Engineer: The target is an S24 family peptidase from an unclassified Rickettsia, possibly just one domain of it.

Target sequence: MIVDKSLPPTNNKIVIAVINNEFTVKRLKFINDEAYLMPENKDFPPTKIENGTYIWGVVTSVIQQF

Starting minibinder: MSRMRIRSVEIAPYRDDNGERGYVALVDARVTLPRPGRPGDYRETEKVFVYLIDEPRLSRREIRRYKRLGRRLARRSFRELARLYEQ

Predicted complex (target, then binder):
């Protein structure tokens, strides 16, 4: 993945976020002007972006990795 | 002309959407690439090359090894990216 930290995080972007000091990949959604991190696995709840959770950068490209 | 300068490499904890533990290699670099659709017009930006490491635990020796691998992979990824931008 290639991340551009200068890009503004907008609705439906794939982002790298930090949740409880752990990196993760989520889709960003705005619901009633509140930002949420949406998991691909529906068994996990969405995470509201607030204390302890933040967007680290916007994914701009996916190149195959190890 | 397209070029890259690696600024740092970090190995950090990661958790996937299934709750499984791993790590990420974060290769922070300054990259110079032509603007899309504007050949010869180069811009420098900061990009982070991110590689997932499917290991639940890493030793200090393994962390050093993944840092070296991350640098090598970032240079390879940049060559691919630069080739696409220069078309």
């Amino acid at each position: 993945m290639i991340v551009d930290k200068s890009l503004p995080p907008t609705n439906n972007k794939i982002v790298i976020a930090v949740i409880n000091n752990e990196f993760t990949v989520k889709r960003l959604k705005f619901i009633n002007d509140e930002a949420y991190l949406m998991p691909e696995n529906k068994d996990f709840p969405p995470t509201k972006i607030e204390n302890g959770t933040y967007i680290w950068g916007v994914v701009t490209s996916v190149i195959q990795q190890f | 002309m397209s070029r890259m300068r690696i600024r740092s490499v970090e190995i950090a904890p990661y958790r996937d959407d299934n709750g499984e533990r791993g790590y990420v290699a974060l290769v922070d670099a300054r990259v110079t690439l032509p603007r899309p659709g504007r050949p010869g017009d180069y811009r420098e930006t900061e990009k982070v090359f991110v590689y997932l490491i499917d290991e639940p635990r890493l030793s200090r020796r393994e962390i050093r090894r993944y840092k070296r691998l991350g640098r090598r992979l970032a240079r390879r990824s940049f060559r691919e990216l630069a080739r696409l931008y220069e078309q």

Analyst: All structures and binding outcomes here are computed predictions, not measurements.

Engineer: With the binder's Asp17 to Leu, Leu26 to Trp, Glu46 to Tyr and Leu52 to Tyr, is binding tightened or loosened?

Analyst: Greatly loosened, by the prediction. No reliable bound arrangement emerges, so blame is hard to place. Leucine cannot keep Asp17's salt bridge to the target's Lys26, and tryptophan may crowd the spot where binder Leu26 meets target Phe23 and Trp56. The starting sequence remains the working design.

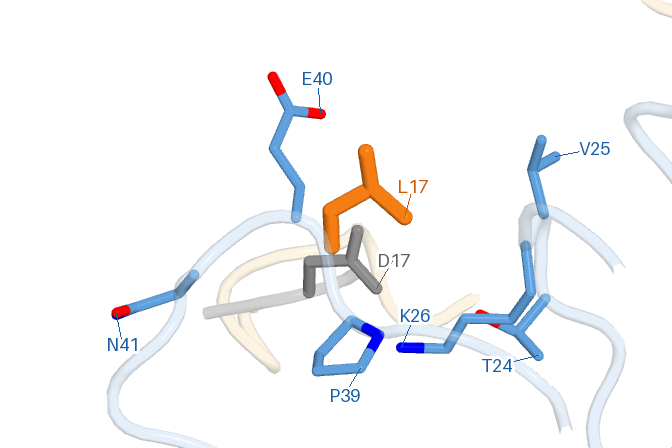
Asp17 to Leu, old side chain gray and new orange, with target residues including Lys26, Pro39 and Glu40 in blue. Throughout, dashed lines are the polar contacts of just the one model drawn; a bond that most other predictions lack is treated as absent in the text.

Engineer: Is it a worse binder after Val50 to Ile, Tyr51 to Phe and Ile63 to Val?

Analyst: No, predicted binding is about the same, so we keep the working design. Ile50 retains valine's contacts with target Met1, Val3 and Ile16 and adds Trp56, while Phe51 loses tyrosine's contact with target Phe66. These may offset each other. Binder position 63 makes no lasting contact either way.

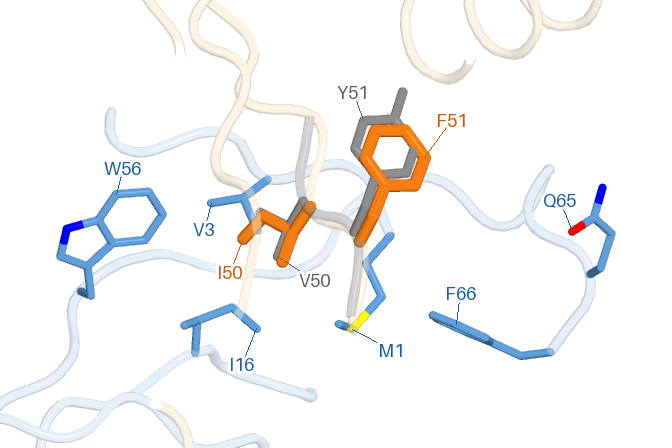
Val50 to Ile and Tyr51 to Phe, with target Met1, Val3, Ile16, Trp56 and Phe66.

Engineer: True or false: Arg15 to Glu with Val48 to Leu binds less tightly than the working design.

Analyst: True, far less tightly in the prediction, with no dependable binding geometry. Glutamate would swap Arg15's salt bridge to target Glu22 for repulsion. Binder Val48 pairs its backbone with target Val3, and leucine suits a strand less well. Either could contribute, and both are dropped.

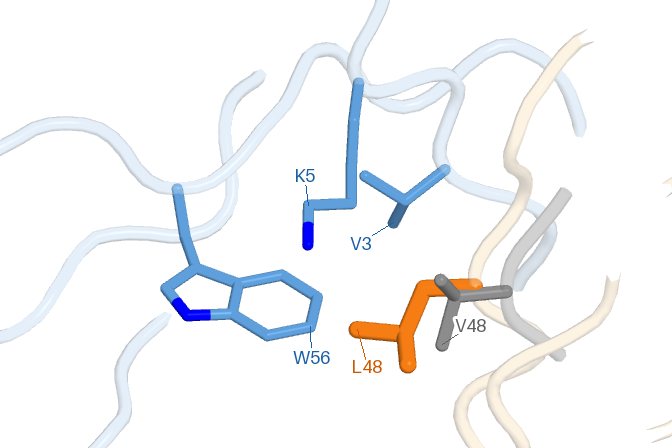
Val48 to Leu, with target Val3, Lys5 and Trp56.

Engineer: Would Tyr14 to Phe and Lys47 to Leu strengthen the grip?

Analyst: Yes, the modelled grip strengthens, and this becomes the working design. Phe14 lies against target Phe23, Thr24 and Val25, as tyrosine does. Leu47 gives up lysine's salt bridge to target Asp4 but rests against both it and Ile2. More nonpolar packing may help, though neither substitution is isolated.

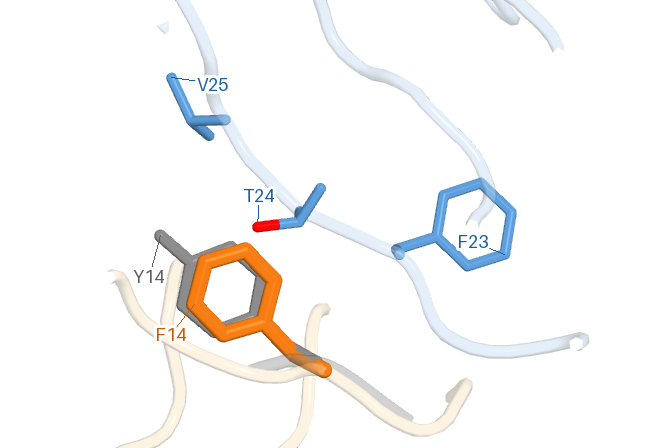
Tyr14 to Phe, with target Phe23, Thr24 and Val25.

Engineer: Is Tyr85 to Ser expected to increase affinity?

Analyst: No real change is expected, and Tyr85 stays. Neither side chain holds a contact with the target from this spot on the binder's helix, so the ring seems dispensable.

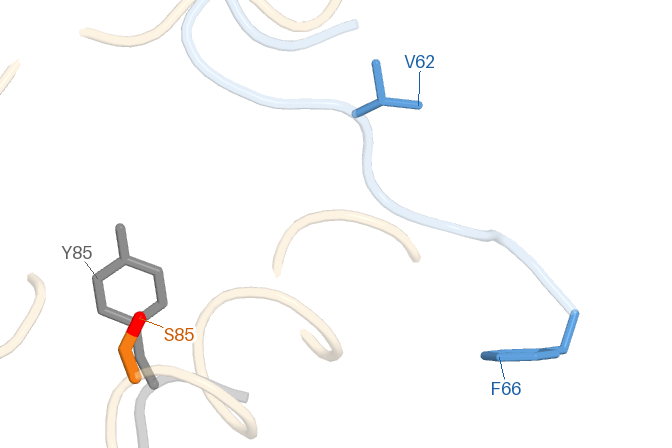
Tyr85 to Ser, with target Val62 and Phe66.

Engineer: Would you expect Asp17 to Asn, Asn18 to Ser and Leu52 to Phe to help engagement?

Analyst: No, they should hinder it, so they are set aside. In the binder's loop, neutral Asn17 loses the salt bridge to target Lys26 and the hydrogen bond to Glu40's backbone. Shorter Ser18 loses the hydrogen bond to target Asn41. Phe52 adds target Val25 to its Met1 contact, apparently without compensating.

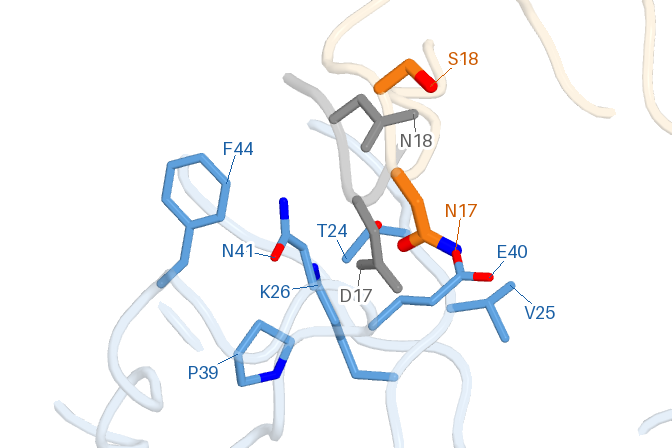
Asp17 to Asn and Asn18 to Ser, with target Lys26, Glu40 and Asn41.

Engineer: Do Phe14 to Tyr and Leu84 to Phe tighten or loosen binding?

Analyst: Seemingly neither, in the model, so the working design stands. Tyr14 touches the same target residues as phenylalanine, suggesting the hydroxyl matters little. On the binder's helix, Phe84 meets target Phe66 just as leucine does.

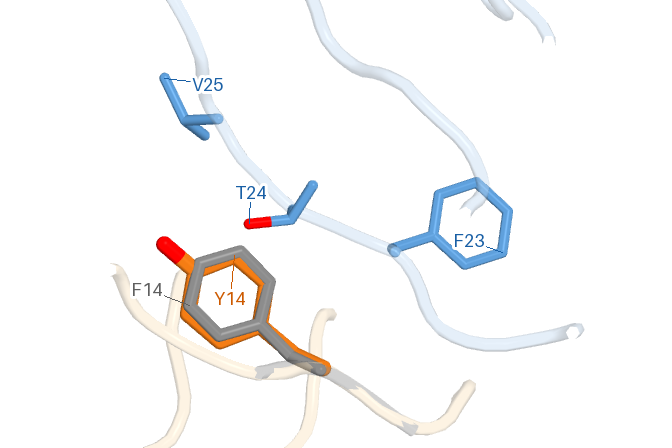
Phe14 to Tyr, with target Phe23, Thr24 and Val25.

Engineer: Is it a worse binder after Leu52 to Phe alone?

Analyst: No, it is predicted to bind about the same, and Leu52 stays for now. The ring again reaches target Val25 as well as Met1. Since it is harmless alone, the loop substitutions probably explain the earlier setback.

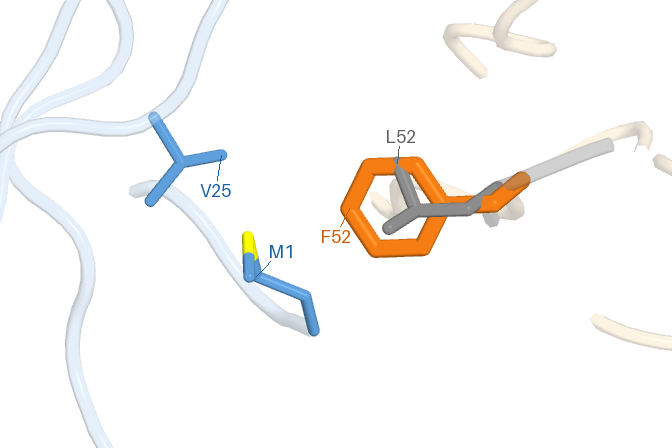
Leu52 to Phe, with target Met1 and Val25.

Engineer: True or false: combining Phe14 to Ala, Thr45 to Lys and Leu52 to Phe gives looser binding.

Analyst: False; predicted binding is tighter, and all three enter the working design. Thr45 only grazes target Asp4, whereas Lys45 forms a salt bridge with it. That may outweigh the losses: Ala14 keeps only target Phe23, Phe52 has no stable contact here, and binder Asp17 loses its bond to target Glu40's backbone. The credit cannot be separated.

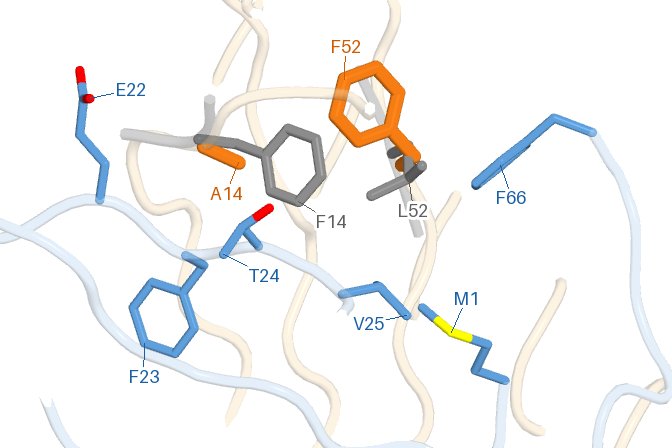
Phe14 to Ala and Leu52 to Phe, with target Met1, Phe23, Thr24 and Val25.

Engineer: Would Asn18 to Glu, Lys45 to Pro, Leu47 to Phe and Val48 to Asn strengthen the grip?

Analyst: No, the computed grip weakens, and none is kept. Pro45 loses the salt bridge to target Asp4, and Glu18 no longer hydrogen-bonds to target Asn41. Phe47 and Asn48 retain their predecessors' contacts, although polar asparagine is probably a poorer neighbor for target Trp56.

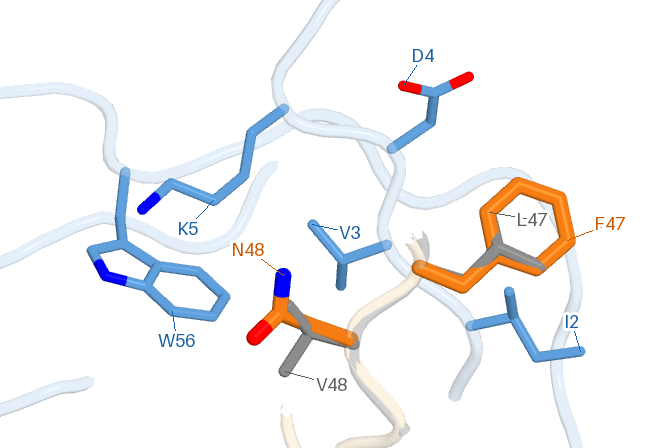
Val48 to Asn and Leu47 to Phe, with target Ile2, Val3, Asp4 and Trp56.

Engineer: Are Arg15 to Ser, Leu47 to Ile and Leu81 to Ile expected to increase affinity?

Analyst: No, a decrease is expected, so the working design holds. Ser15 keeps the hydrogen bonds to target Phe23 and Thr24 but loses the Glu22 salt bridge. The binder shifts, and both new isoleucines touch target Ile63 without the leucines' contact with Ile2. Any of these could matter.

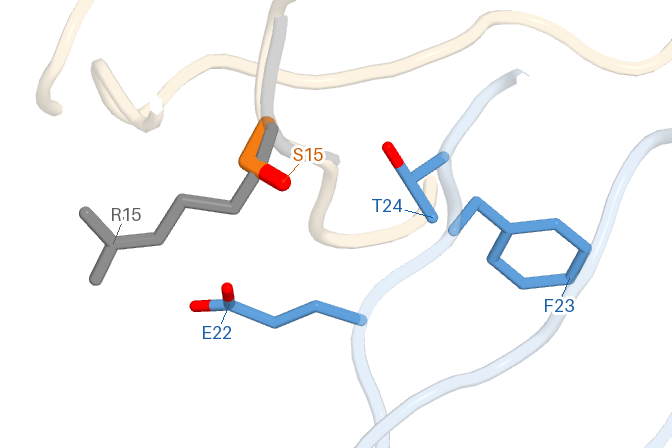
Arg15 to Ser, with target Glu22, Phe23 and Thr24.

Engineer: Would you expect Gly22 to Ala, Glu46 to Asp, Glu80 to Arg and Tyr85 to Arg to help engagement?

Analyst: Yes, they should help, and this is the new working design. Their own contacts don't explain it: Ala22 and Arg85 have no persistent partner, Asp46 only brushes target Val3 and Asp4, and Arg80 has less contact with target Ile63 than glutamate. Binder Phe52 now meets target Met1 and Thr24, so the effect may be indirect.

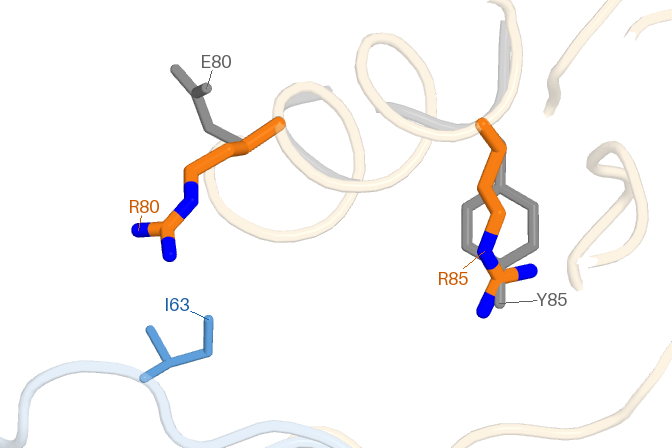
Glu80 to Arg and Tyr85 to Arg, with target Ile63.

Engineer: With Asn18 to Ser, Leu47 to Ile, Phe49 to Tyr and Ile53 to Val, is binding tightened or loosened?

Analyst: Loosened, going by the prediction, so these are discarded. Ser18 again loses the bond to target Asn41. The binder's position shifts, with Ile47 keeping target Ile2 but trading Asp4 for Ile63. Tyr49 still meets target Ile2, and position 53 stays out of steady contact. Ser18 and Ile47 are plausible suspects, though unproven.

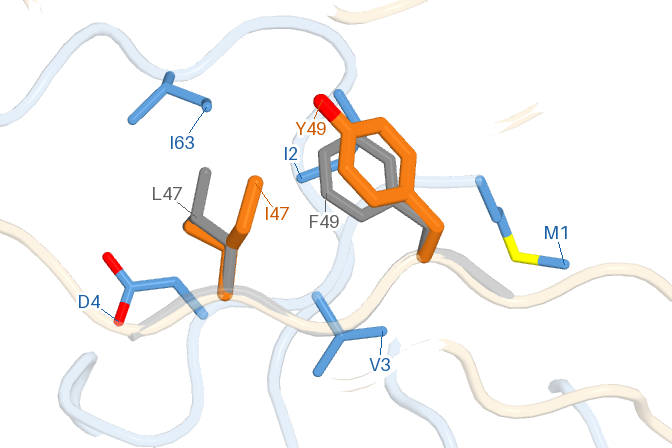
Leu47 to Ile and Phe49 to Tyr, with target Ile2, Asp4 and Ile63.

Engineer: Is it a worse binder after Asp28 to Phe and Gly40 to Arg?

Analyst: No, modelled binding is about level, and neither is adopted. Phe28, on the binder's second strand, gains a contact with target Trp56, while Arg40 in a loop finds no partner. An added aromatic contact need not bring a gain.

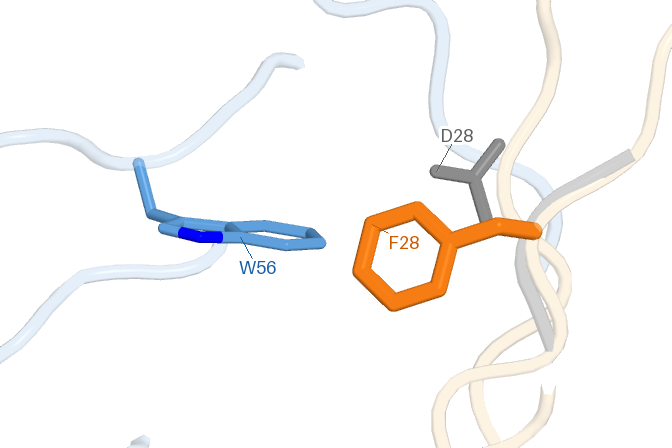
Asp28 to Phe, with target Trp56.

Engineer: True or false: Asn18 to Asp with Ala74 to Ser binds less tightly.

Analyst: False; predicted binding is roughly equal, and the working design is unchanged. Aspartate matches asparagine's length and keeps the hydrogen bond to target Asn41, unlike serine or glutamate. Position 74, on the binder's helix, has no regular contact before or after.

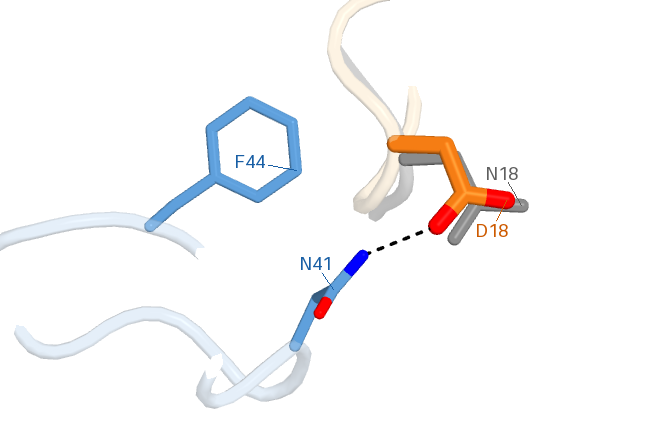
Asn18 to Asp, with target Asn41 and Phe44.

Engineer: Would Tyr51 to Asn strengthen the grip?

Analyst: Yes, it is predicted to, and Asn51 joins the working design. Tyr51, on the binder's third strand, only skims target Gln64 by now, and asparagine holds no contact. The gain belongs to this substitution, but the contacts don't reveal why.

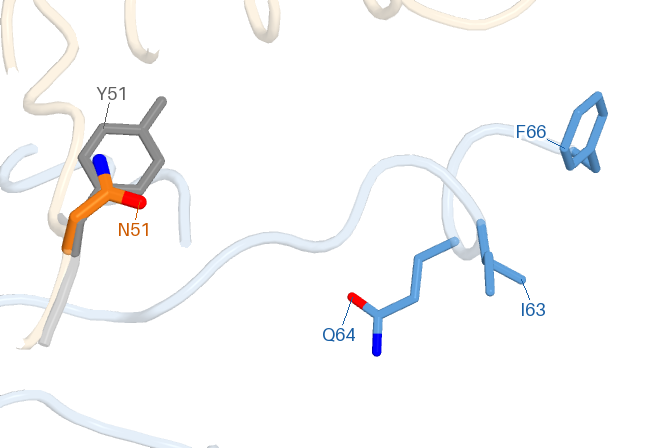
Tyr51 to Asn, with target Ile63, Gln64 and Phe66.

Engineer: Are Arg15 to Glu, Gly19 to Tyr and Leu47 to Phe expected to increase affinity?

Analyst: No, a decrease is expected, so none carries forward. Glu15 puts a negative charge beside target Glu22, losing the salt bridge and the hydrogen bond to Thr24. Tyr19 settles against target Phe44, and Phe47 keeps target Ile2 and Asp4. Repulsion is the likeliest cause, though it isn't isolated.

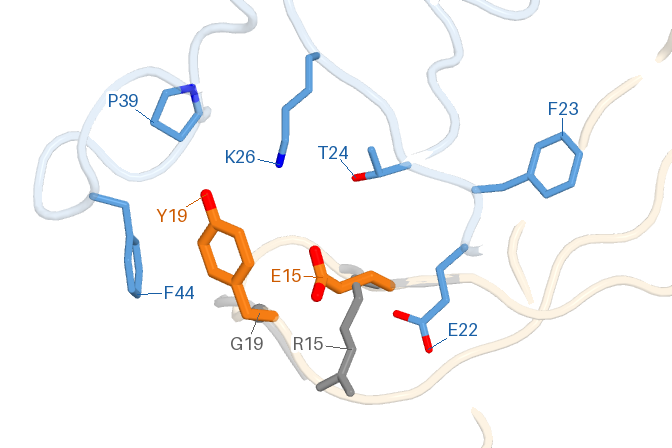
Arg15 to Glu and Gly19 to Tyr, with target Glu22, Thr24 and Phe44.

Engineer: Would you expect Leu84 to Tyr to help engagement?

Analyst: No, predicted engagement is essentially unaffected, and Leu84 stays. Tyrosine loses leucine's packing against target Val62 and Phe66, suggesting this helix contact contributes little.

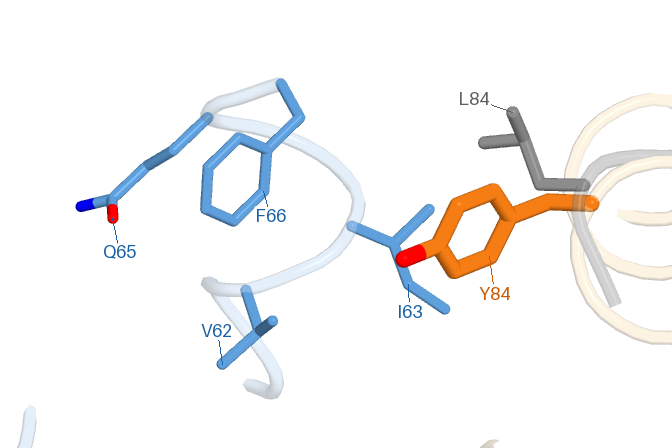
Leu84 to Tyr, with target Val62 and Phe66.

Engineer: Which design comes out best?

Analyst: The one completed by Tyr51 to Asn, which has a confident modelled interface and is predicted to bind far better than the start. It also carries Ala14, Ala22, Lys45, Asp46, Leu47, Phe52, Arg80 and Arg85.

Final sequence: MSRMRIRSVEIAPARDDNGERAYVALVDARVTLPRPGRPGDYREKDLVFVNFIDEPRLSRREIRRYKRLGRRLARRSFRRLARLREQ

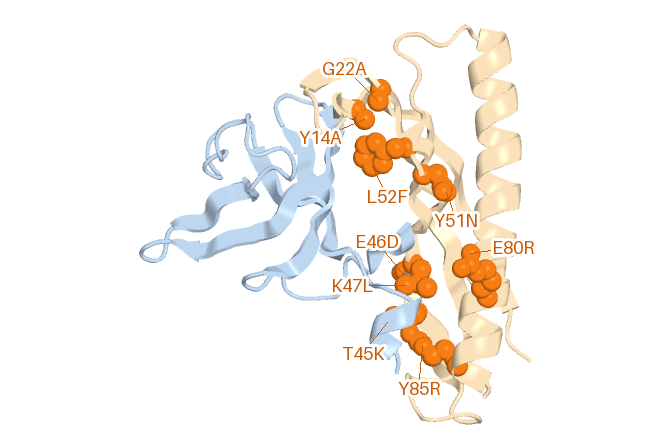
The final complex, target pale blue and binder pale orange, with side chains that differ from the start as orange spheres.

Engineer: What does this target want from a binder?

Analyst: The predictions favor backbone pairing at two sites: binder Pro13 and Arg15 with target Phe23, and binder Val48 and Val50 with target Val3 and Met1. Nonpolar side chains surround these. Binder Ala12, Ala14, Val24 and Leu26 cover target Phe23, Leu26 and Val48 meet target Trp56, and Leu47, Phe49 and Leu81 meet target Ile2.

They also favor positive charges at binder positions 15 and 45, facing target Glu22 and Asp4, and asparagine or aspartate at 18 for target Asn41. Binder position 14 needs no ring, and 51 does better with asparagine than tyrosine.

Avoid losing those polar partners, especially by placing an acid at binder position 15. Be wary too of replacing binder Asp17, Leu47 or Val48, though that evidence comes only from combined substitutions.